Q: The target is a bacterial sugar phosphate isomerase/epimerase: MKIGICTGVENIKKMEDIGFDYIEPSVVSIAKMSDEEFNAVMNLVDSSRIKCEAFNVLFPGNMRLTGPEVDEKSIEDYLKKAFPRVSRLGAKVVVFGSGGARKVPDGWSGEEAWNQLVRIARVAGDVAAEYGLTIAMEPLNTSETNILNSVEEGIKFVTDVGHTYVKLLADFYHMRRENENMDVLVKAGSTIAHLHIANSSGRVYPLDRSEDVYDCFFQRLKEIGYEGRISIEASTKDVDRDAPISLNLLKELIK

The starting minibinder is: MSAILRFFLNYVEGAQQKLKKAQAQPKKLKADAHDARFNLAKALEEHKLEYKDIKKNGTEEEIAQGKEILERYEETIDQYDEFFDALAQ

Predicted starting complex, target first:
Amino acid sequence: MKIGICTGVENIKKMEDIGFDYIEPSVVSIAKMSDEEFNAVMNLVDSSRIKCEAFNVLFPGNMRLTGPEVDEKSIEDYLKKAFPRVSRLGAKVVVFGSGGARKVPDGWSGEEAWNQLVRIARVAGDVAAEYGLTIAMEPLNTSETNILNSVEEGIKFVTDVGHTYVKLLADFYHMRRENENMDVLVKAGSTIAHLHIANSSGRVYPLDRSEDVYDCFFQRLKEIGYEGRISIEASTKDVDRDAPISLNLLKELIK
Amino acid sequence: MSAILRFFLNYVEGAQQKLKKAQAQPKKLKADAHDARFNLAKALEEHKLEYKDIKKNGTEEEIAQGKEILERYEETIDQYDEFFDALAQ
């Protein structure tokens, strides 16, 4: 299992020196750079021993994914510009969270919103296939969005999408916020293509084995033979202090 | 105000409303406040990218509005952190 961290591309050398296997930057950040800025990022990443093997923040916050204003052509055009860039930086997995962008507006049918997301995920999968990228759909807690709020629902979503390049993400933090039983990870099985983790108390770096139910989560991952990636997605007041501690804890948990 | 700046302004206003709710009932809404603070920091990075374009291509009014909105994001994040520090007392 590879261990990474959600951080900006400018931190890649620091995370390499700490010992992370990869970093997980933002798709939107890379997509919105000028060509000159992207050339500088390419040079930085090319000089690094680790790569940007995962990306999050797939869609701009103001891009609607549900409701009457969804524009699938604009979404496809965005992805066709973004995915070549993230692929060039080493991407293998792209996280589809976008809780605000996917939130179902008042009065809109939940069933139609679900169908809209399924179609958008298929569009993303089609573009991703050209670059060998896997889309990992991320269930989010109900404070962030009102659609797709559990790994259990994520299994149904990925089945409904029915696309080789669209898989599931399990986020320990969101599962804990929703009080979701970790046994669902066994049900999800090989559909899980990416993982996120934070301490459910305060959404901070995992620092101590006893502070959350980390053992339960990792036991289920061992049961399904998960050999993919896991990224720290959390807050810290001192990344230089906390990132090495969290990396070592995750190394112990995956043993 | 441009549509993009209005979207980012509405985002930070929503985060300020969530902070006010958490301040009124801190035990019940503390977890939601941590989530909101985390996501506000992520949204700030997106707005900084948009502001670079606004500085190059925007009107003087748009540049001033974007700067003010960026400052409001940072101030609101600081207010969240002060709130969490107060809860730890």

A: Every structure and binding outcome here is computed, and none is measured.

Q: What does p.Glu75Ala do to the binder's affinity for the target?

A: It is predicted to raise it greatly, so this variant becomes the template, the design that later mutations build on. Neither Glu nor Ala at this helix 3 position makes a lasting contact with the target, so the contacts don't explain the gain.

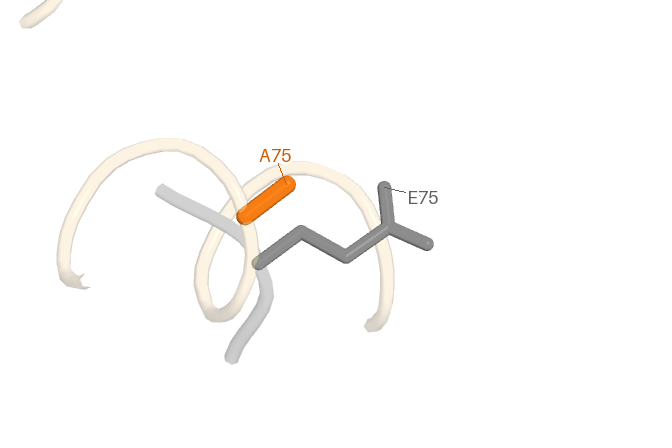
The p.Glu75Ala site, with the old side chain gray and the new one orange; target residues, otherwise blue, are too distant to appear. Only one of the repeated predictions is pictured each time, with dashes for its possible hydrogen bonds; the description keeps to bonds found in a majority of the models.

Q: Where does the p.Glu50Asp variant land relative to the template?

A: Far below it in predicted binding. In helix 2, the shorter Asp keeps the salt bridge to target Lys32 and also presses against it. Binder Glu46 gains a bridge to that lysine, while binder Asp35 loses its hydrogen bond to target Asn141, which may contribute to the drop.

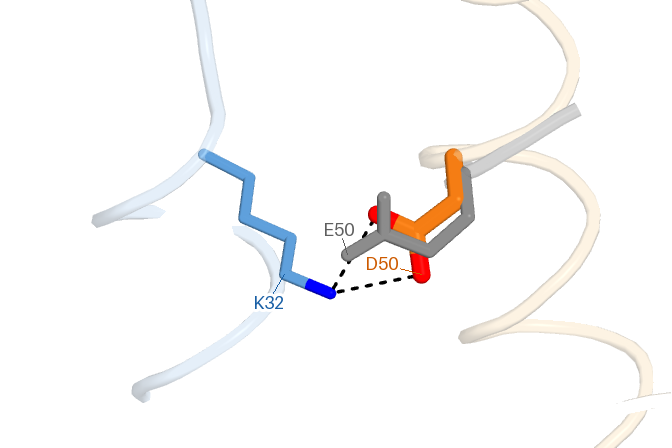
The p.Glu50Asp site with target Lys32.

Q: Is p.Phe8Met + p.Ala31Pro + p.Glu50Asp worse at binding than the template?

A: No, it's predicted to be better, and it becomes the template. Position 8 in helix 1 has no stable target contact either way. In helix 2, Pro31, like Ala, rests against target Arg177 and hydrogen-bonds to it through the backbone. Asp50 still pairs with target Lys32, binder Glu46 again gains that bridge, and binder Asp35 stops leaning on target Glu144. Since Asp50 alone does badly, its effect seems to depend on context, and no single mutation can take the credit.

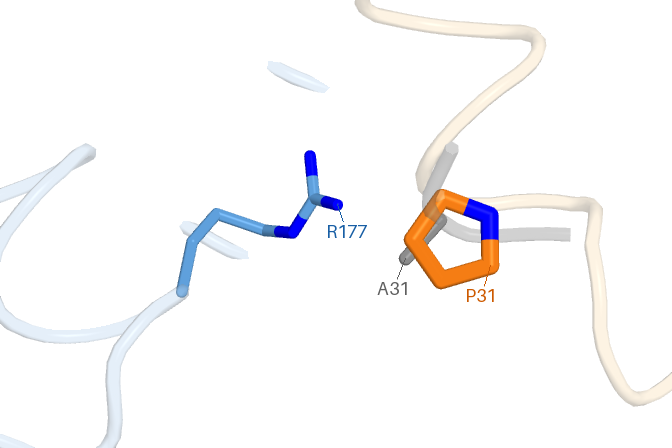
The p.Ala31Pro site with target Arg177.

Q: Would p.Lys30Glu be a gain or a loss for binding?

A: Neither, by the prediction, so the template stays. This helix 2 position has no regular partner on the target with either charge.

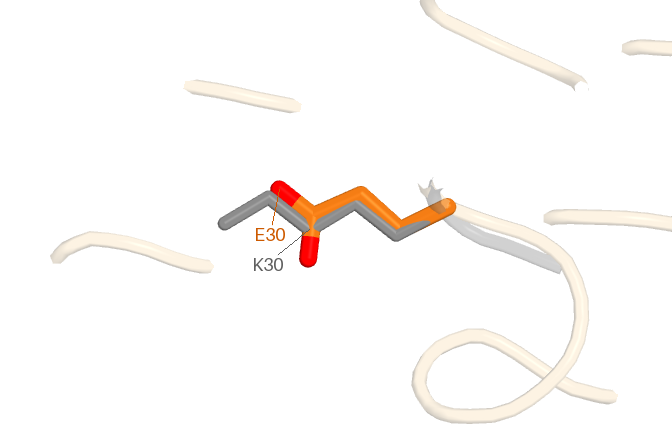
The p.Lys30Glu site, with no target residue near enough to draw.

Q: Does p.Asp35Ser give better affinity than the template has?

A: No, poorer predicted affinity. From helix 2, Asp35 forms salt bridges with target Arg177 and Arg203, hydrogen-bonds to Asn141, Ser143 and Tyr173, and lies against that tyrosine. The small, neutral Ser only grazes this pocket. The carboxylate's network apparently outweighs the cost of sitting near the target's negative Glu144.

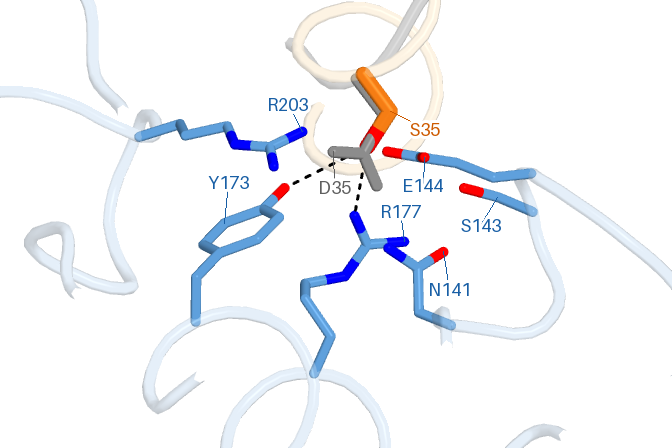
The p.Asp35Ser site with target Asn141, Ser143, Glu144, Tyr173, Arg177 and Arg203.

Q: In your view, does p.Phe84Leu push affinity up or down?

A: Neither direction, the model suggests, and the template is unchanged. Neither side chain engages the target from this spot in helix 3.

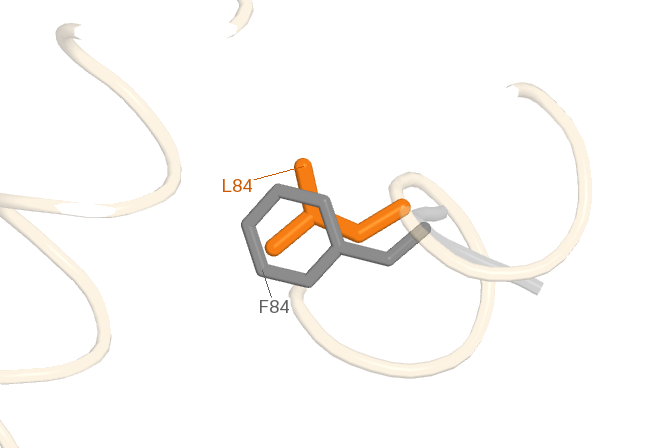
The p.Phe84Leu site, with no target residue in drawing range.

Q: What does p.Lys30Glu + p.Lys42Gln + p.Phe84Leu do to affinity?

A: Nothing meaningful; predicted affinity holds steady and the template stands. Positions 30 and 84 still lack target partners. In helix 2, Gln42 trades the lysine's salt bridge with target Glu233 for packing against Val57, and binder His34 gains a hydrogen bond to the backbone of target Gly202. The bridge seems dispensable, perhaps because these contacts compensate.

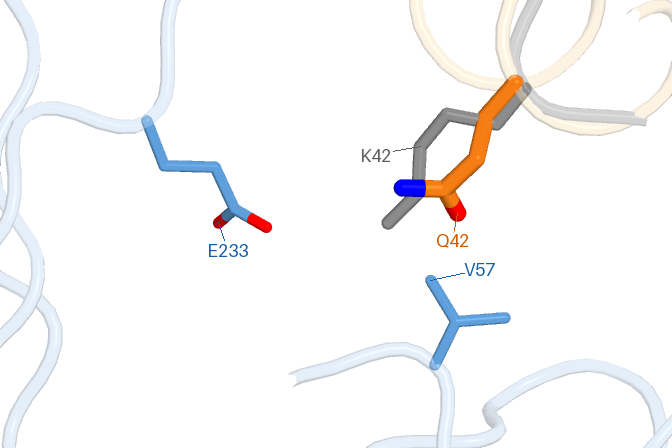
The p.Lys42Gln site with target Val57 and Glu233.

Q: Where does p.Ala3Pro land against the template?

A: On par in predicted binding, and it isn't kept. Neither residue holds a target contact. Proline often disrupts helices, but may be tolerated this early in helix 1.

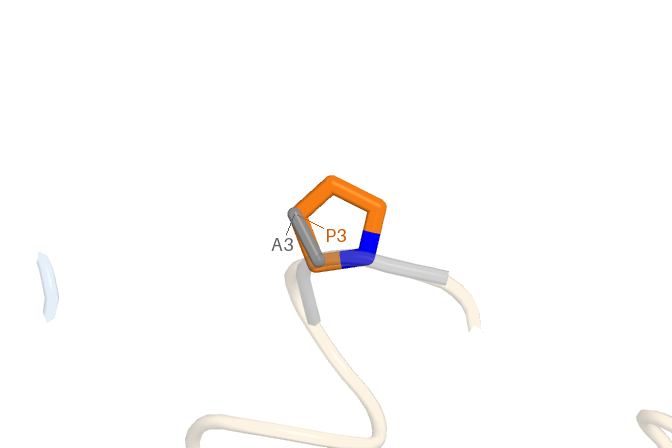
The p.Ala3Pro site, with no target residue close enough to show.

Q: Is p.Asp35Tyr + p.Glu46Ser + p.Lys52His worse at binding than the template?

A: Yes, it's predicted to be far worse. All three sit in helix 2. In the template, Asp35 holds its polar network and Lys52 pairs with target Glu37, while Glu46 bridges to target Lys32, touches Val28 and hydrogen-bonds to the Gly61 backbone. The variant can't be placed reliably on the target, so its contacts are unknown. Lost charge pairs and a bulky Tyr are plausible causes, but can't be separated.

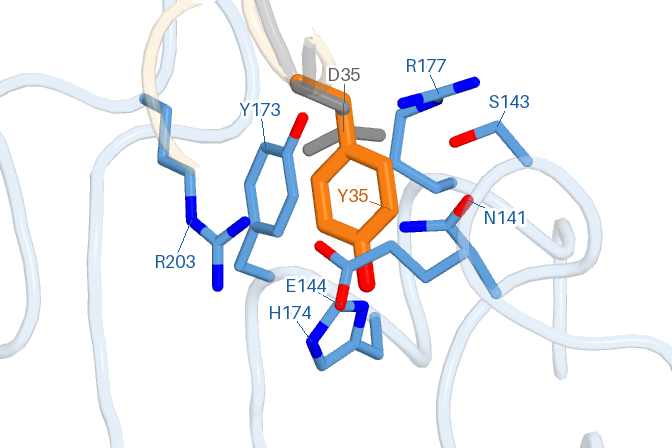
The p.Asp35Tyr site, overlaid on the template's pose, with target Asn141, Ser143, Glu144, Tyr173, His174, Arg177 and Arg203.

Q: Would p.Gln16Glu + p.Pro31Ala + p.Ala75Glu be a gain or a loss?

A: Neither one, as modelled, so the template remains. Position 16 in helix 1 and position 75 have no persistent target contact before or after. Ala31 keeps proline's contacts with target Arg177, and binder Asp35 again meets target Glu144. Two adopted mutations are thus undone without evident cost in this combination, which the contacts don't explain.

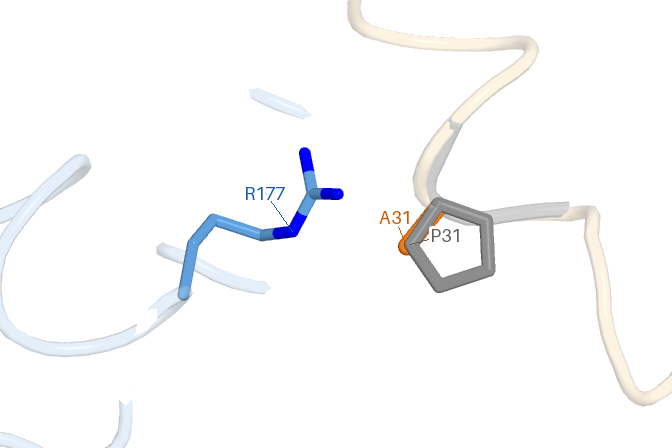
The p.Pro31Ala site with target Arg177.

Q: Does p.Ile4Thr + p.Pro31Glu + p.Lys42Ile improve on the template's affinity?

A: No, computed affinity is much poorer. In helix 1, Thr4 loses a faint contact with target Asn62. Glu31 leaves target Arg177 to lie against Ser201 and hydrogen-bond to the Gly202 backbone. Ile42 gives up the bridge to target Glu233 and only brushes Val57, while binder Asp35 settles against target Glu144. Since an earlier variant tolerates losing the Glu233 bridge, the departure from Arg177 is a reasonable suspect, though it isn't isolated.

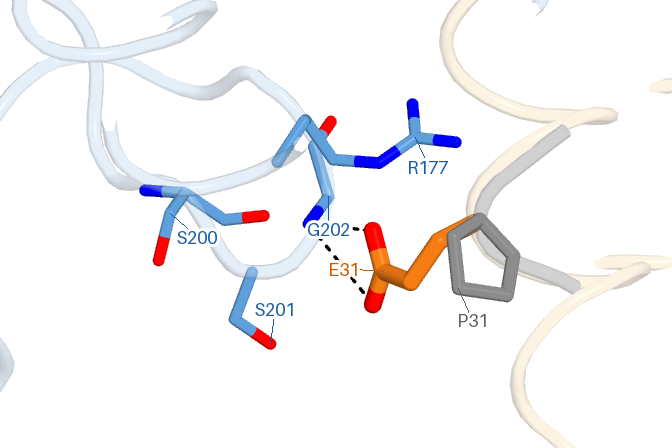
The p.Pro31Glu site with target Arg177, Ser200, Ser201 and Gly202.

Q: Which way do you think p.Pro31Asp pushes affinity?

A: Sharply down, in the prediction. Asp31 still touches target Arg177 but lacks proline's backbone hydrogen bond to it. Binder Asp35 also loses its bridge to that arginine and comes against target Glu144. An extra acid near an arginine sounds attractive, yet here it appears to upset the existing arrangement.

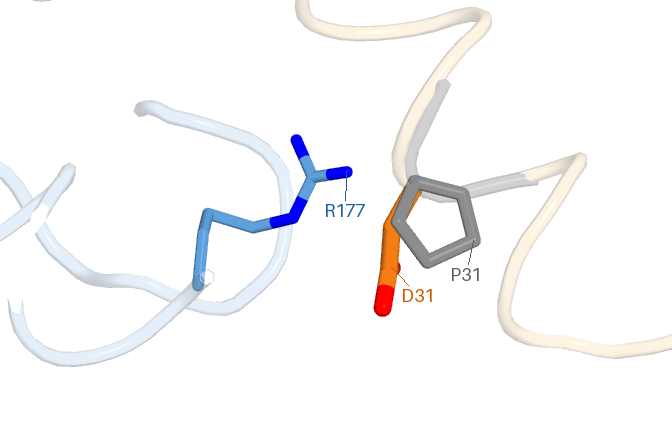
The p.Pro31Asp site with target Arg177.

Q: What does p.Lys20Ala do to affinity?

A: No meaningful change is predicted, and it isn't adopted. This helix 1 position makes no sustained target contact as Lys or Ala.

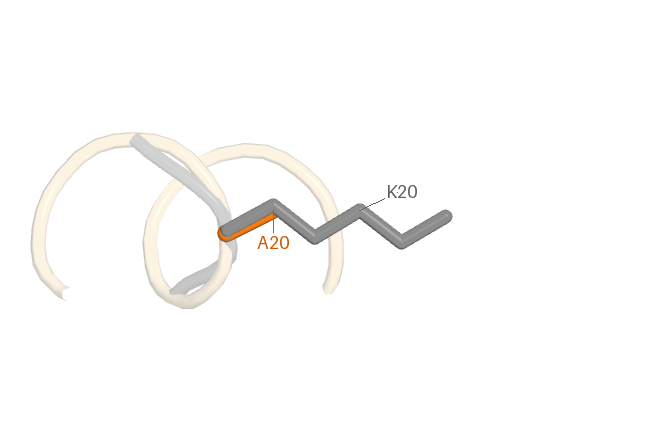
The p.Lys20Ala site, with no target residue nearby to draw.

Q: Where does p.Asn39Val stand relative to the template?

A: Level with it in modelled binding, so Asn stays. In helix 2, Val replaces a hydrogen bond to target Glu144 with packing. Binder Lys18 gains a hydrogen bond to the target's Ser143 backbone, and binder Asp35 contacts Glu144. Meanwhile, binder Pro31 stops packing against target Arg177, and binder Glu46 loses its bridge to target Lys32. These shifts may cancel out.

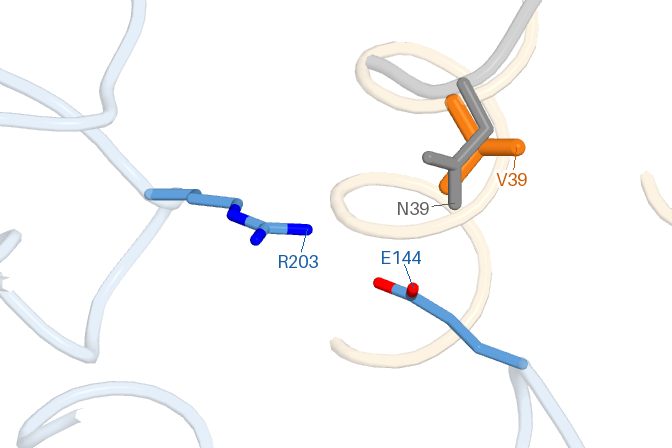
The p.Asn39Val site with target Glu144 and Arg203.

Q: Does p.Asp32Trp bind worse than the template?

A: Yes, it's expected to. This helix 2 position exchanges a salt bridge with target Arg177 for packing against Ser143. The large neutral ring seems a poor substitute for the charge pair.

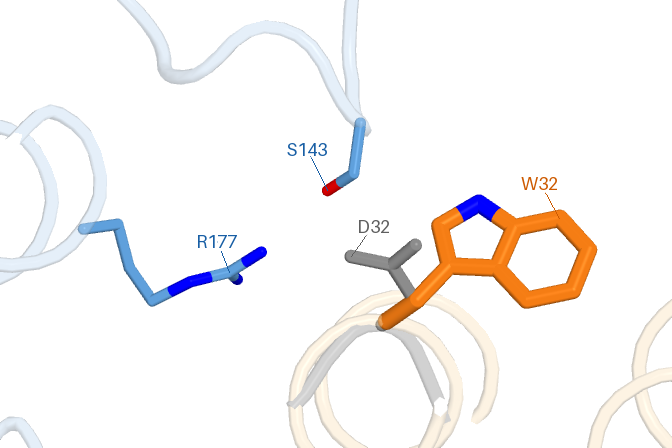
The p.Asp32Trp site with target Ser143 and Arg177.

Q: Would p.Phe38Met be a gain or a loss for binding?

A: A predicted loss. Phe38 in helix 2 nestles against target Arg203, Glu233 and Ala234. Met keeps Arg203 and Ala234 but loses Glu233, and binder Asn39 loses its hydrogen bond to target Glu144. The broad, rigid ring probably fills this surface better than a flexible chain.

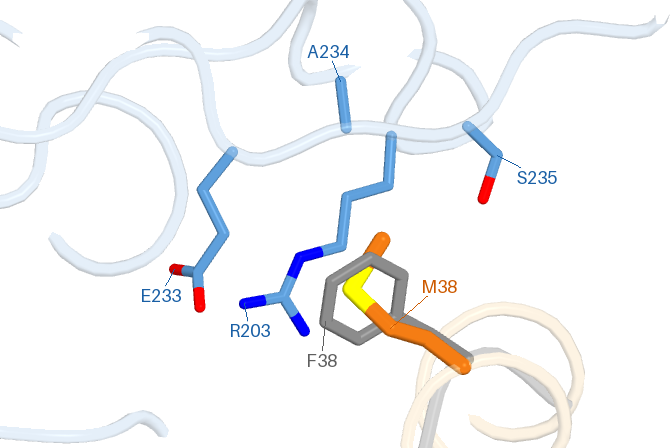
The p.Phe38Met site with target Arg203, Glu233, Ala234 and Ser235.

Q: Which design comes out best overall?

A: The one carrying p.Phe8Met + p.Ala31Pro + p.Glu50Asp + p.Glu75Ala. It has a confidently modelled interface and is predicted to bind far better than the start. Its sequence is: MSAILRFMLNYVEGAQQKLKKAQAQPKKLKPDAHDARFNLAKALEEHKLDYKDIKKNGTEEEIAQGKEILERYEATIDQYDEFFDALAQ

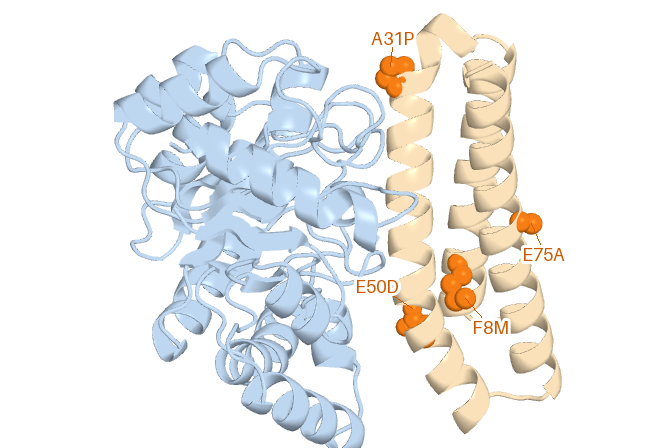
The final complex, with the target pale blue, the binder pale orange and side chains that differ from the start as orange spheres.

Q: What does this target want from a binder?

A: The predictions favor an interface carried by helix 2. The clearest preferences are Asp32 facing target Arg177, Asp35 in the polar pocket by target Arg177 and Arg203, and aromatic Phe38 against target Arg203, Glu233 and Ala234. Binder position 31 suits Pro or Ala, which keep the backbone hydrogen bond to Arg177.

The best design also sets acids at 46 and 50 against target Lys32, and Lys52 against target Glu37, though 46 and 52 are never changed alone and the preferred length at 50 is unsettled. The binder tolerates Val39 and, in combination, Gln42. Most mutations outside the interface are neutral, with Ala75 an unexplained exception.

The predictions argue against an acid at 31, a bulky neutral residue at 32, losing the carboxylate at 35, trading the ring at 38 for Met, and stripping several charge pairs from helix 2 at once.